The starting design was an 86-residue helical minibinder that laid its second, third and fourth helices against a mostly helical face of Prp, a ribosomal processing cysteine protease from a Clostridiales bacterium. Every structure and binding outcome described here was computed, not measured.

Target: MTVIRMLGTREHYTGFEVSGHADAGEKGYDIVCAAISFLATTCANALESVANVKMSATQKDGYLKANAAQTNERTQTILRTFYQGAQDLSQTYPQHVRLIETSN

Starting design: QSLLDEFLARVDDPELREFVRDDFTEFFDKAEKDVSKHFPDLSPKTQRLLVFMEQAAFFAAVAEAIGDEEAEEIFRKRFREYLEEL

This is the structural model for those sequences.
């Protein structure tokens, strides 16, 4: 089970957290984990390279947390892109992906 | 045609059209180059599907922000269609 958490509020996302693990070897789950990893990695990198804000990240086995130090129009577009992808993944694969929004 | 052209066909505001085109280009030029570097064991078809999924998510996010619920659902459906092809 991969758990995805949005950080901040719907009006002002600050980042995201992906936890759980890809059990390599489970058919179909490998592709879902690749989709999550691609979405998370590209959105995290875009906070720095496209939105031009300082980004903090913690990455270790089965875990990625990314936070933007500032909120601007581009950080919100990037983080809402991540949210939309995460939401659709969780709806399509509810047995493998769970999306948690903060206290909304 | 491309997801960008499909989205822009729904938008009349020239400032929004230019803004979306610029943001799309900056975001996805890098993503297309990076997918083969970071996921070289995925087939070229799967690599393209991952990029298309992220593009669909981008346009769904823009549609939500401008309050176009019909466009949001169109691009959320496109995301799910690409995902089912993986």
């Amino acid at each position: 089970m991969t758990v995805i958490r949005m950080l901040g509020t719907r009006e002002h996302y600050t980042g995201f957290e992906v936890s759980g693990h890809a059990d390599a070897g489970e058919k179909g789950y490998d592709i879902v984990c690749a989709a999550i990893s691609f979405l998370a990695t590209t959105c995290a990198n875009a906070l720095e390279s496209v939105a031009n804000v300082k980004m903090s990240a913690t990455q270790k086995d089965g875990y990625l947390k990314a936070n933007a130090a500032q909120t601007n129009e581009r950080t919100q577009t990037i983080l809402r892109t991540f949210y939309q992808g995460a939401q659709d993944l969780s709806q399509t694969y509810p047995q493998h992906v769970r999306l948690i929004e903060t206290s909304n | 045609q491309s997801l960008l052209d499909e989205f822009l066909a729904r938008v009349d505001d020239p400032e929004l059209r230019e803004f979306v085109r610029d943001d799309f280009t900056e975001f996805f030029d890098k993503a297309e180059k990076d997918v083969s570097k970071h996921f070289p064991d995925l087939s070229p078809k799967t690599q393209r599907l991952l990029v298309f999924m992220e593009q669909a998510a981008f346009f769904a996010a823009v549609a939500e922000a401008i309050g176009d619920e019909e466009a949001e659902e169109i691009f959320r459906k496109r995301f799910r269609e690409y995902l089912e092809e993986l």

The binder's Val35, Phe39, Leu50 and Glu54 surrounded the target's Phe38, while its Phe79 and Leu83 covered the target's Leu89. Salt bridges reached the target's Arg74 and Asp88. Each mutant was built on the best design so far, called the reference.

The D23E, L50V, L83F mutant was scored against the reference, and its predicted binding was worse. Binder Asp23 had paired with target Arg74, Leu50 had rested on target Ala35 and Phe38, and Leu83 on target Leu89, Thr92 and Tyr93. The mutant could not be placed reliably, so its contacts were unknown. Valine may have fallen short where phenylalanine crowded.

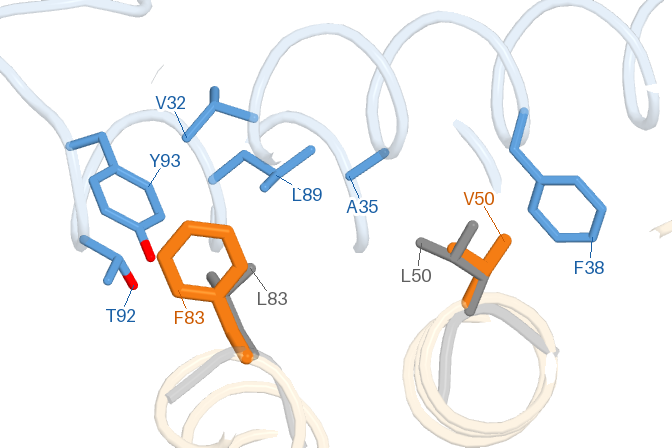
L83F and L50V overlaid on the earlier pose near target Ala35, Phe38, Leu89 and Tyr93, with old side chains gray, new ones orange and target residues blue. These views use one predicted model apiece and draw its polar contacts as dashes; only those that persist from model to model count as bonds in the text.

With F19R, E54R and R76F, predicted affinity seemed lower than the reference's. Binder Phe19 had touched target Glu73, Glu54 had hydrogen-bonded to target Thr42, and Arg76 had bonded to target Gln87 and Asp88. No convincing complex emerged. Phenylalanine cannot supply arginine's charge or hydrogen bonds, which probably contributed.

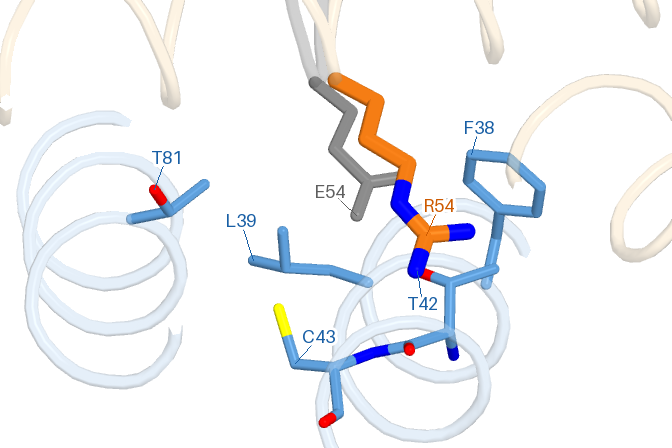
E54R overlaid on the earlier pose beside target Phe38, Leu39 and Thr42.

L50T, E54D and F79Q were evaluated together, and the prediction was unfavorable. The pose became uncertain. Threonine and glutamine brought polar groups to positions that had covered target Phe38 and Leu89, and the shorter aspartate may not have reached target Thr42.

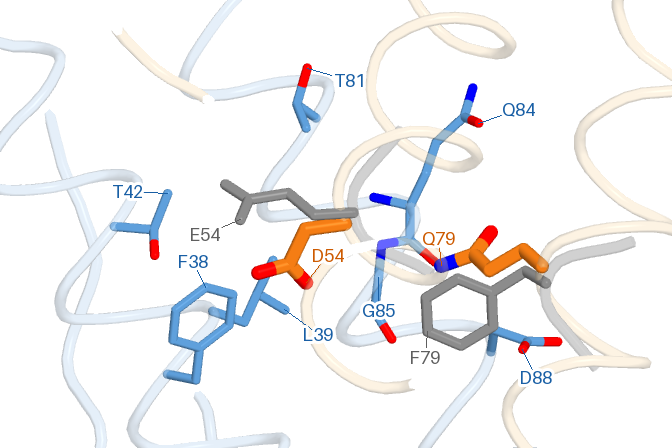
E54D and F79Q with target Phe38, Thr42, Gly85 and Asp88.

Under F19H, F58Q and E64N, modelled binding deteriorated. The binder's two phenylalanines had lain against target Glu73 and Thr77, and its Glu64 had hydrogen-bonded to target Gln84. With no dependable pose, lost nonpolar surface and asparagine's shorter reach remained only possible causes.

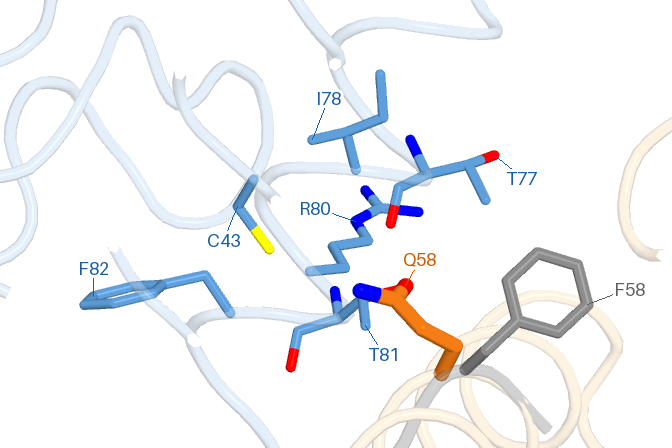
F58Q overlaid on the earlier pose near target Thr77, Ile78 and Thr81.

Between the A57G, R76F, L83I mutant and the reference, the predicted advantage went to the reference. Binder Ala57 had only grazed target Thr81, Gln84 and Gly85, but glycine tends to loosen a helix. The salt bridge to target Asp88 was again removed, and position 83 gained a branch near the backbone. Docking was inconclusive.

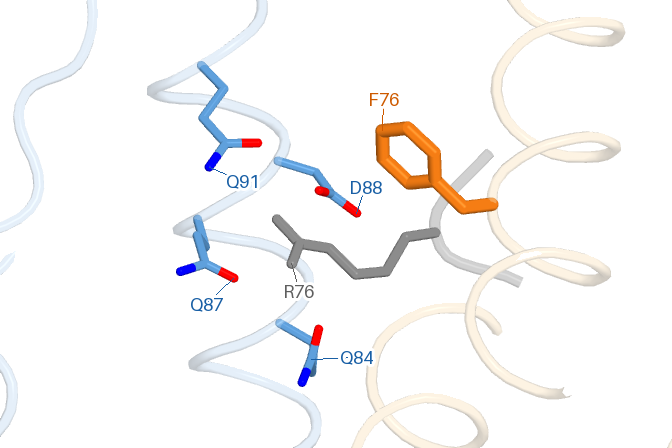
R76F overlaid on the earlier pose beside target Gln87, Asp88 and Gln91.

F19A, L50Y and E64L, placed in the reference, shifted computed binding unfavorably. No arrangement was trustworthy. Alanine offered target Glu73 little surface, tyrosine may have fitted poorly between target Ala35 and Phe38, and leucine could not hydrogen-bond to target Gln84.

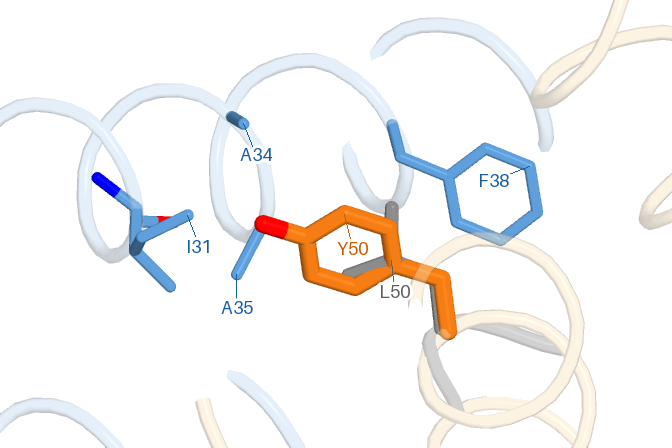
L50Y overlaid on the earlier pose near target Ala34, Ala35 and Phe38.

The F19M, K30N, V35F mutant was judged a worse binder in the models. Binder Lys30 had merely brushed target Ser49, whereas Val35 had sat against target Phe38, where a second ring may have lacked room. Methionine also replaced the ring facing target Glu73. The unresolved pose left these effects inseparable.

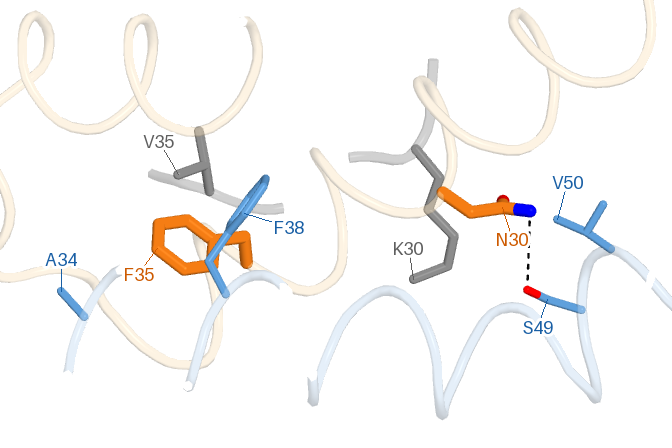
V35F and K30N with target Phe38, Ser49 and Val50.

L50M, V51A and M53L appeared to lower predicted affinity. Binder Val51 had lightly touched target Phe38, and Met53 had skimmed target Ala35 and Leu89. All the replacements were nonpolar, yet no firm pose was found, suggesting that shape mattered along this part of the third helix.

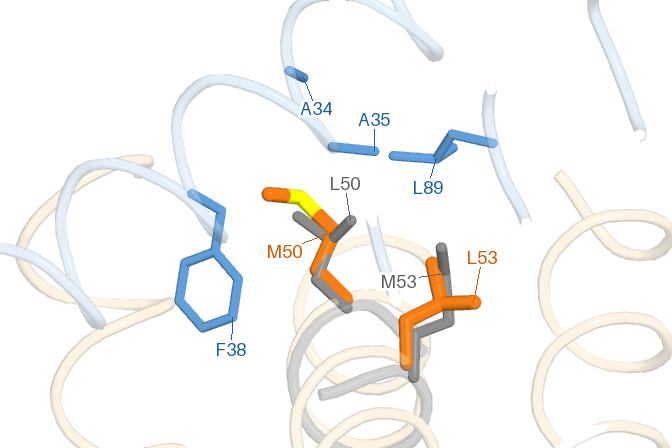
L50M and M53L overlaid on the earlier pose near target Ala35, Phe38 and Leu89.

For E54Y, F58I and E64R, the computed call was unfavorable. The binder's position was left in doubt. Like arginine and aspartate before it, tyrosine may not have reproduced Glu54's fit against target Phe38, Leu39 and Thr42. Isoleucine offered target Thr77 less surface, and the new Arg64 lay near the target's like-charged Arg80.

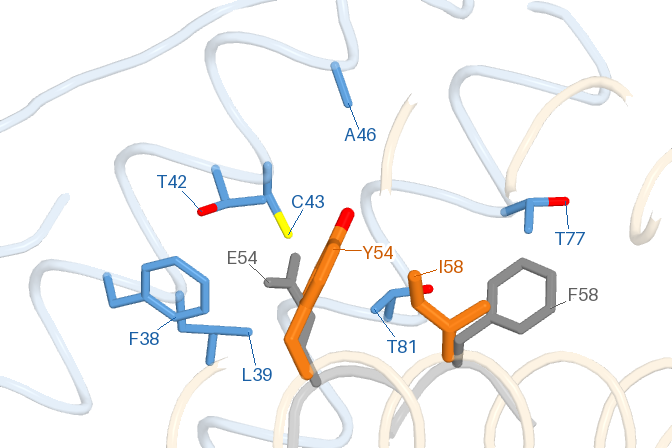
E54Y and F58I with target Phe38, Leu39, Thr42 and Thr77.

With K30Q, V51T and R80L, predicted binding fell below the reference's. The original residues had made only glancing contacts, the binder's Arg80 with target Asp88 and Thr92. Losing a positive charge near that aspartate may have mattered, but no credible pose resulted and such faint contacts explained little.

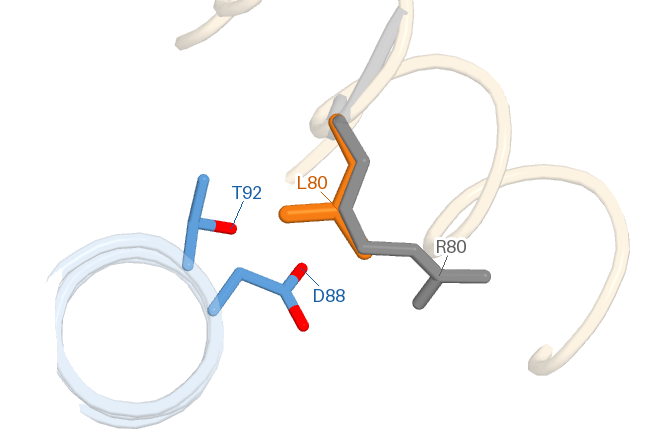
R80L overlaid on the earlier pose beside target Asp88 and Thr92.

Set against the reference, the D22R, E81K, L83A mutant held a large predicted advantage. Binder Ala83 gave up leucine's packing on target Leu89 and Tyr93, kept Thr92 and gained a backbone hydrogen bond to Tyr93. Elsewhere, binder Phe39 reached target Ala34, and Ala57 settled onto target Thr81 and Gln84.

The smaller side chain may have let the helices seat more closely, although no change was tested alone. Binder Lys81 had no persistent target contact and Arg22 sat near the like-charged target Arg74, so contacts did not explain any benefit from those two. All three changes were carried into the new reference.

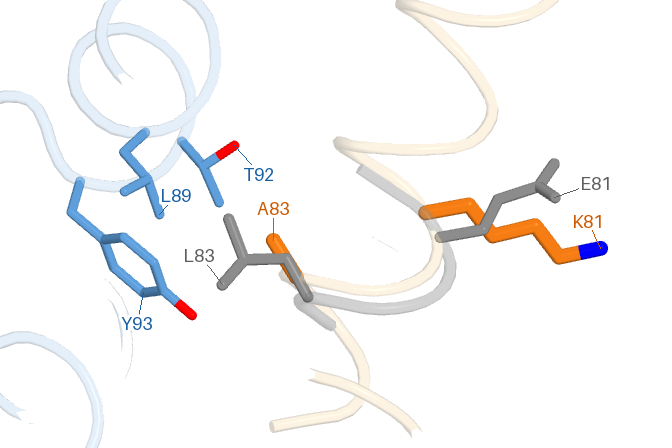
L83A and E81K with target Leu89, Thr92 and Tyr93.

F39Y, L50A and A61V shifted modelled binding sharply for the worse. Binder Phe39 had covered target Ala34, Ser37 and Phe38, and Ala61 had met target Arg80. The complex was no longer well defined. An added hydroxyl, lost packing at position 50 or extra bulk at 61 could each have been responsible.

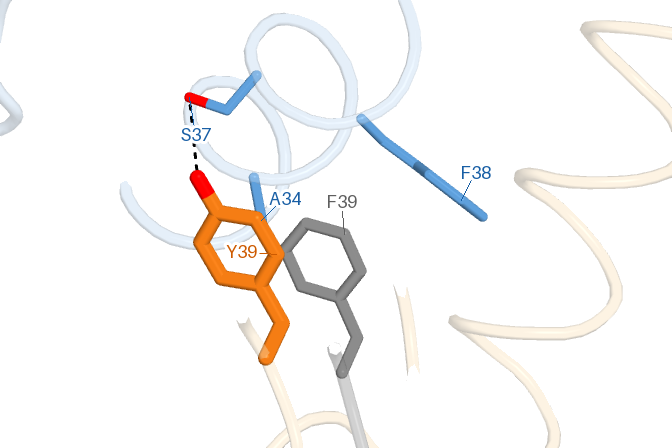
F39Y beside target Ala34, Ser37 and Phe38.

The F27L, A61W, E72H mutant was predicted to bind far worse than the reference. Binder Phe27 had spanned target Thr42, Cys43 and Ala46, and Glu72 had hydrogen-bonded to target Gln84. No reliable placement emerged. Leucine may have underfilled the first site, while tryptophan probably crowded target Arg80.

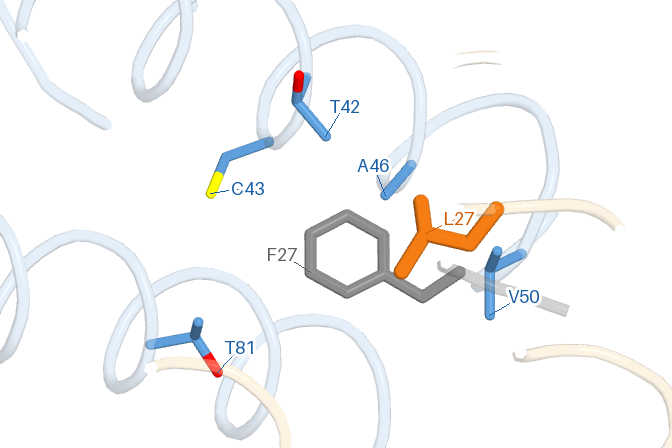
F27L with target Thr42, Cys43 and Ala46.

With E26A, E64Y and A83V, expected affinity looked much lower. The changes removed the salt bridges from binder Glu26 to target Arg74 and from Glu64 to target Arg80. Valine, like the other residues larger than alanine, may have hindered close approach at position 83, though the pose was too uncertain to tell.

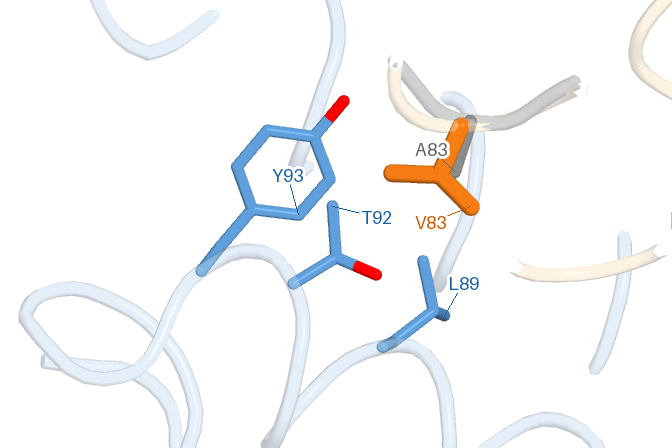
A83V overlaid on the earlier pose near target Leu89, Thr92 and Tyr93.

L50I, A57L and A61L drew a strongly unfavorable prediction. The binder's two alanines had lain directly against the target helix carrying Arg80, Thr81 and Gln84, and leucines plausibly pushed it away. Isoleucine also reshaped the contact with target Phe38. No clear binding mode remained.

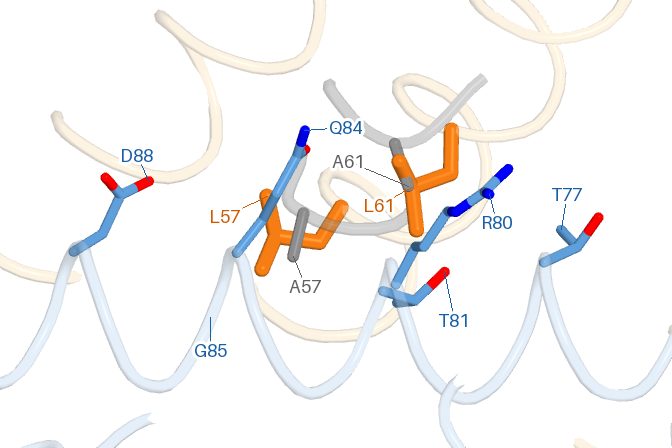
A61L and A57L with target Arg80, Thr81, Gln84 and Gly85.

Under L16K, A65M and E84K, computed binding improved. Binder Ala65 had made no lasting contact, but Met65 lay across target Gln76, Thr77 and Arg80, and Ala61 additionally met target Thr81. Binder Lys16 stayed clear of the target, and Lys84 only brushed target Thr92 and Tyr93. Flexible methionine covering the nonpolar parts of polar side chains was the likeliest explanation, though it was not isolated. This mutant became the reference.

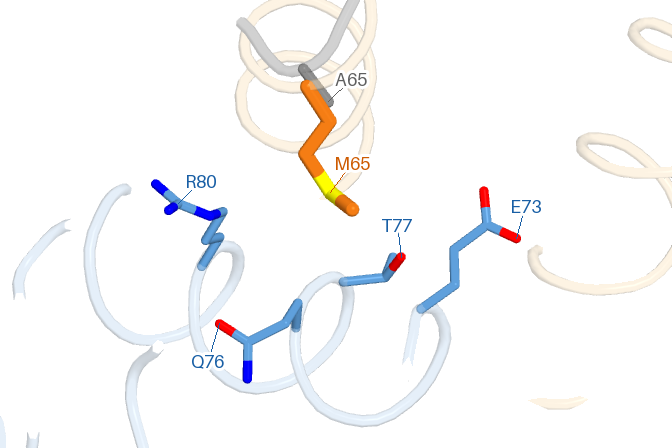
A65M beside target Gln76, Thr77 and Arg80.

In the comparison of R22W, E26W and A57H with the reference, the predictions favored the reference by a wide margin. Tryptophans removed the like charge near target Arg74, but also binder Glu26's salt bridge to it. Histidine was probably too large against target Thr81 and Gln84. The mutant could not be docked with any certainty.

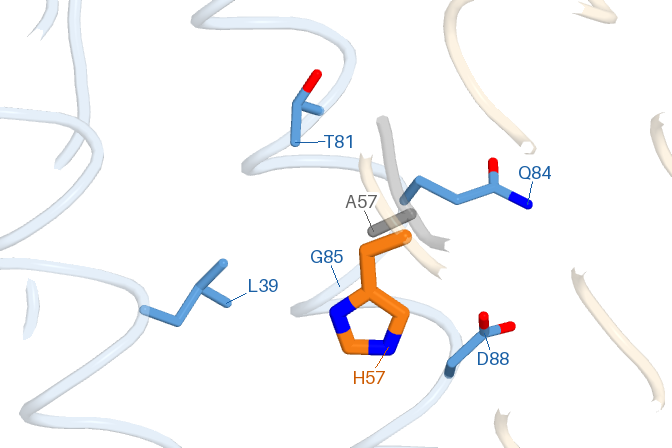
A57H with target Thr81, Gln84 and Gly85.

The best design overall carried L16K, D22R, A65M, E81K, L83A and E84K. It had a confidently modelled interface and was predicted to bind far better than the starting design.

Final design: QSLLDEFLARVDDPEKREFVRRDFTEFFDKAEKDVSKHFPDLSPKTQRLLVFMEQAAFFAAVAEMIGDEEAEEIFRKRFRKYAKEL

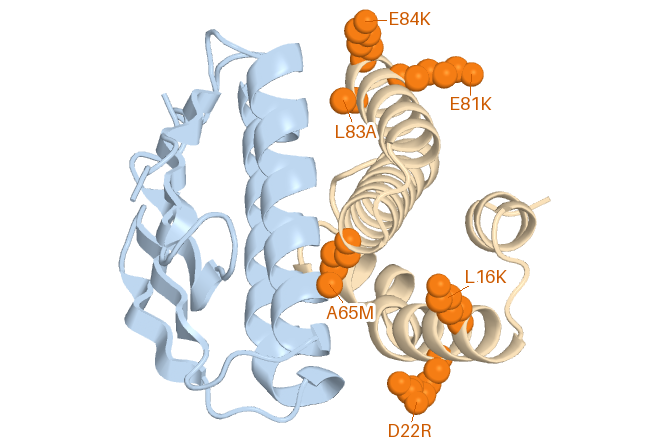
The final complex, with the target pale blue, the binder pale orange and side chains that differ from the start as orange spheres.

The predictions favored a binder with nonpolar cover for target Phe38 from Val35, Phe39, Leu50 and Val51, with Glu54 alongside bonding to target Thr42. Aromatic rings suited binder position 27, against target Cys43 and Ala46, and position 79, against target Gly85 and Leu89. Alanine was favored at the close approaches at 57, 61 and 83, and methionine at 65, where there was room to extend.

The preferred charges were acids at binder 23 and 26 for target Arg74, an acid at 64 for target Arg80, and arginines at 76 and 80 for target Asp88. The models argued against enlarging the three alanines, replacing Leu50 or Glu54, and removing salt bridges. Because changes always came in groups, each single-position preference remained an inference.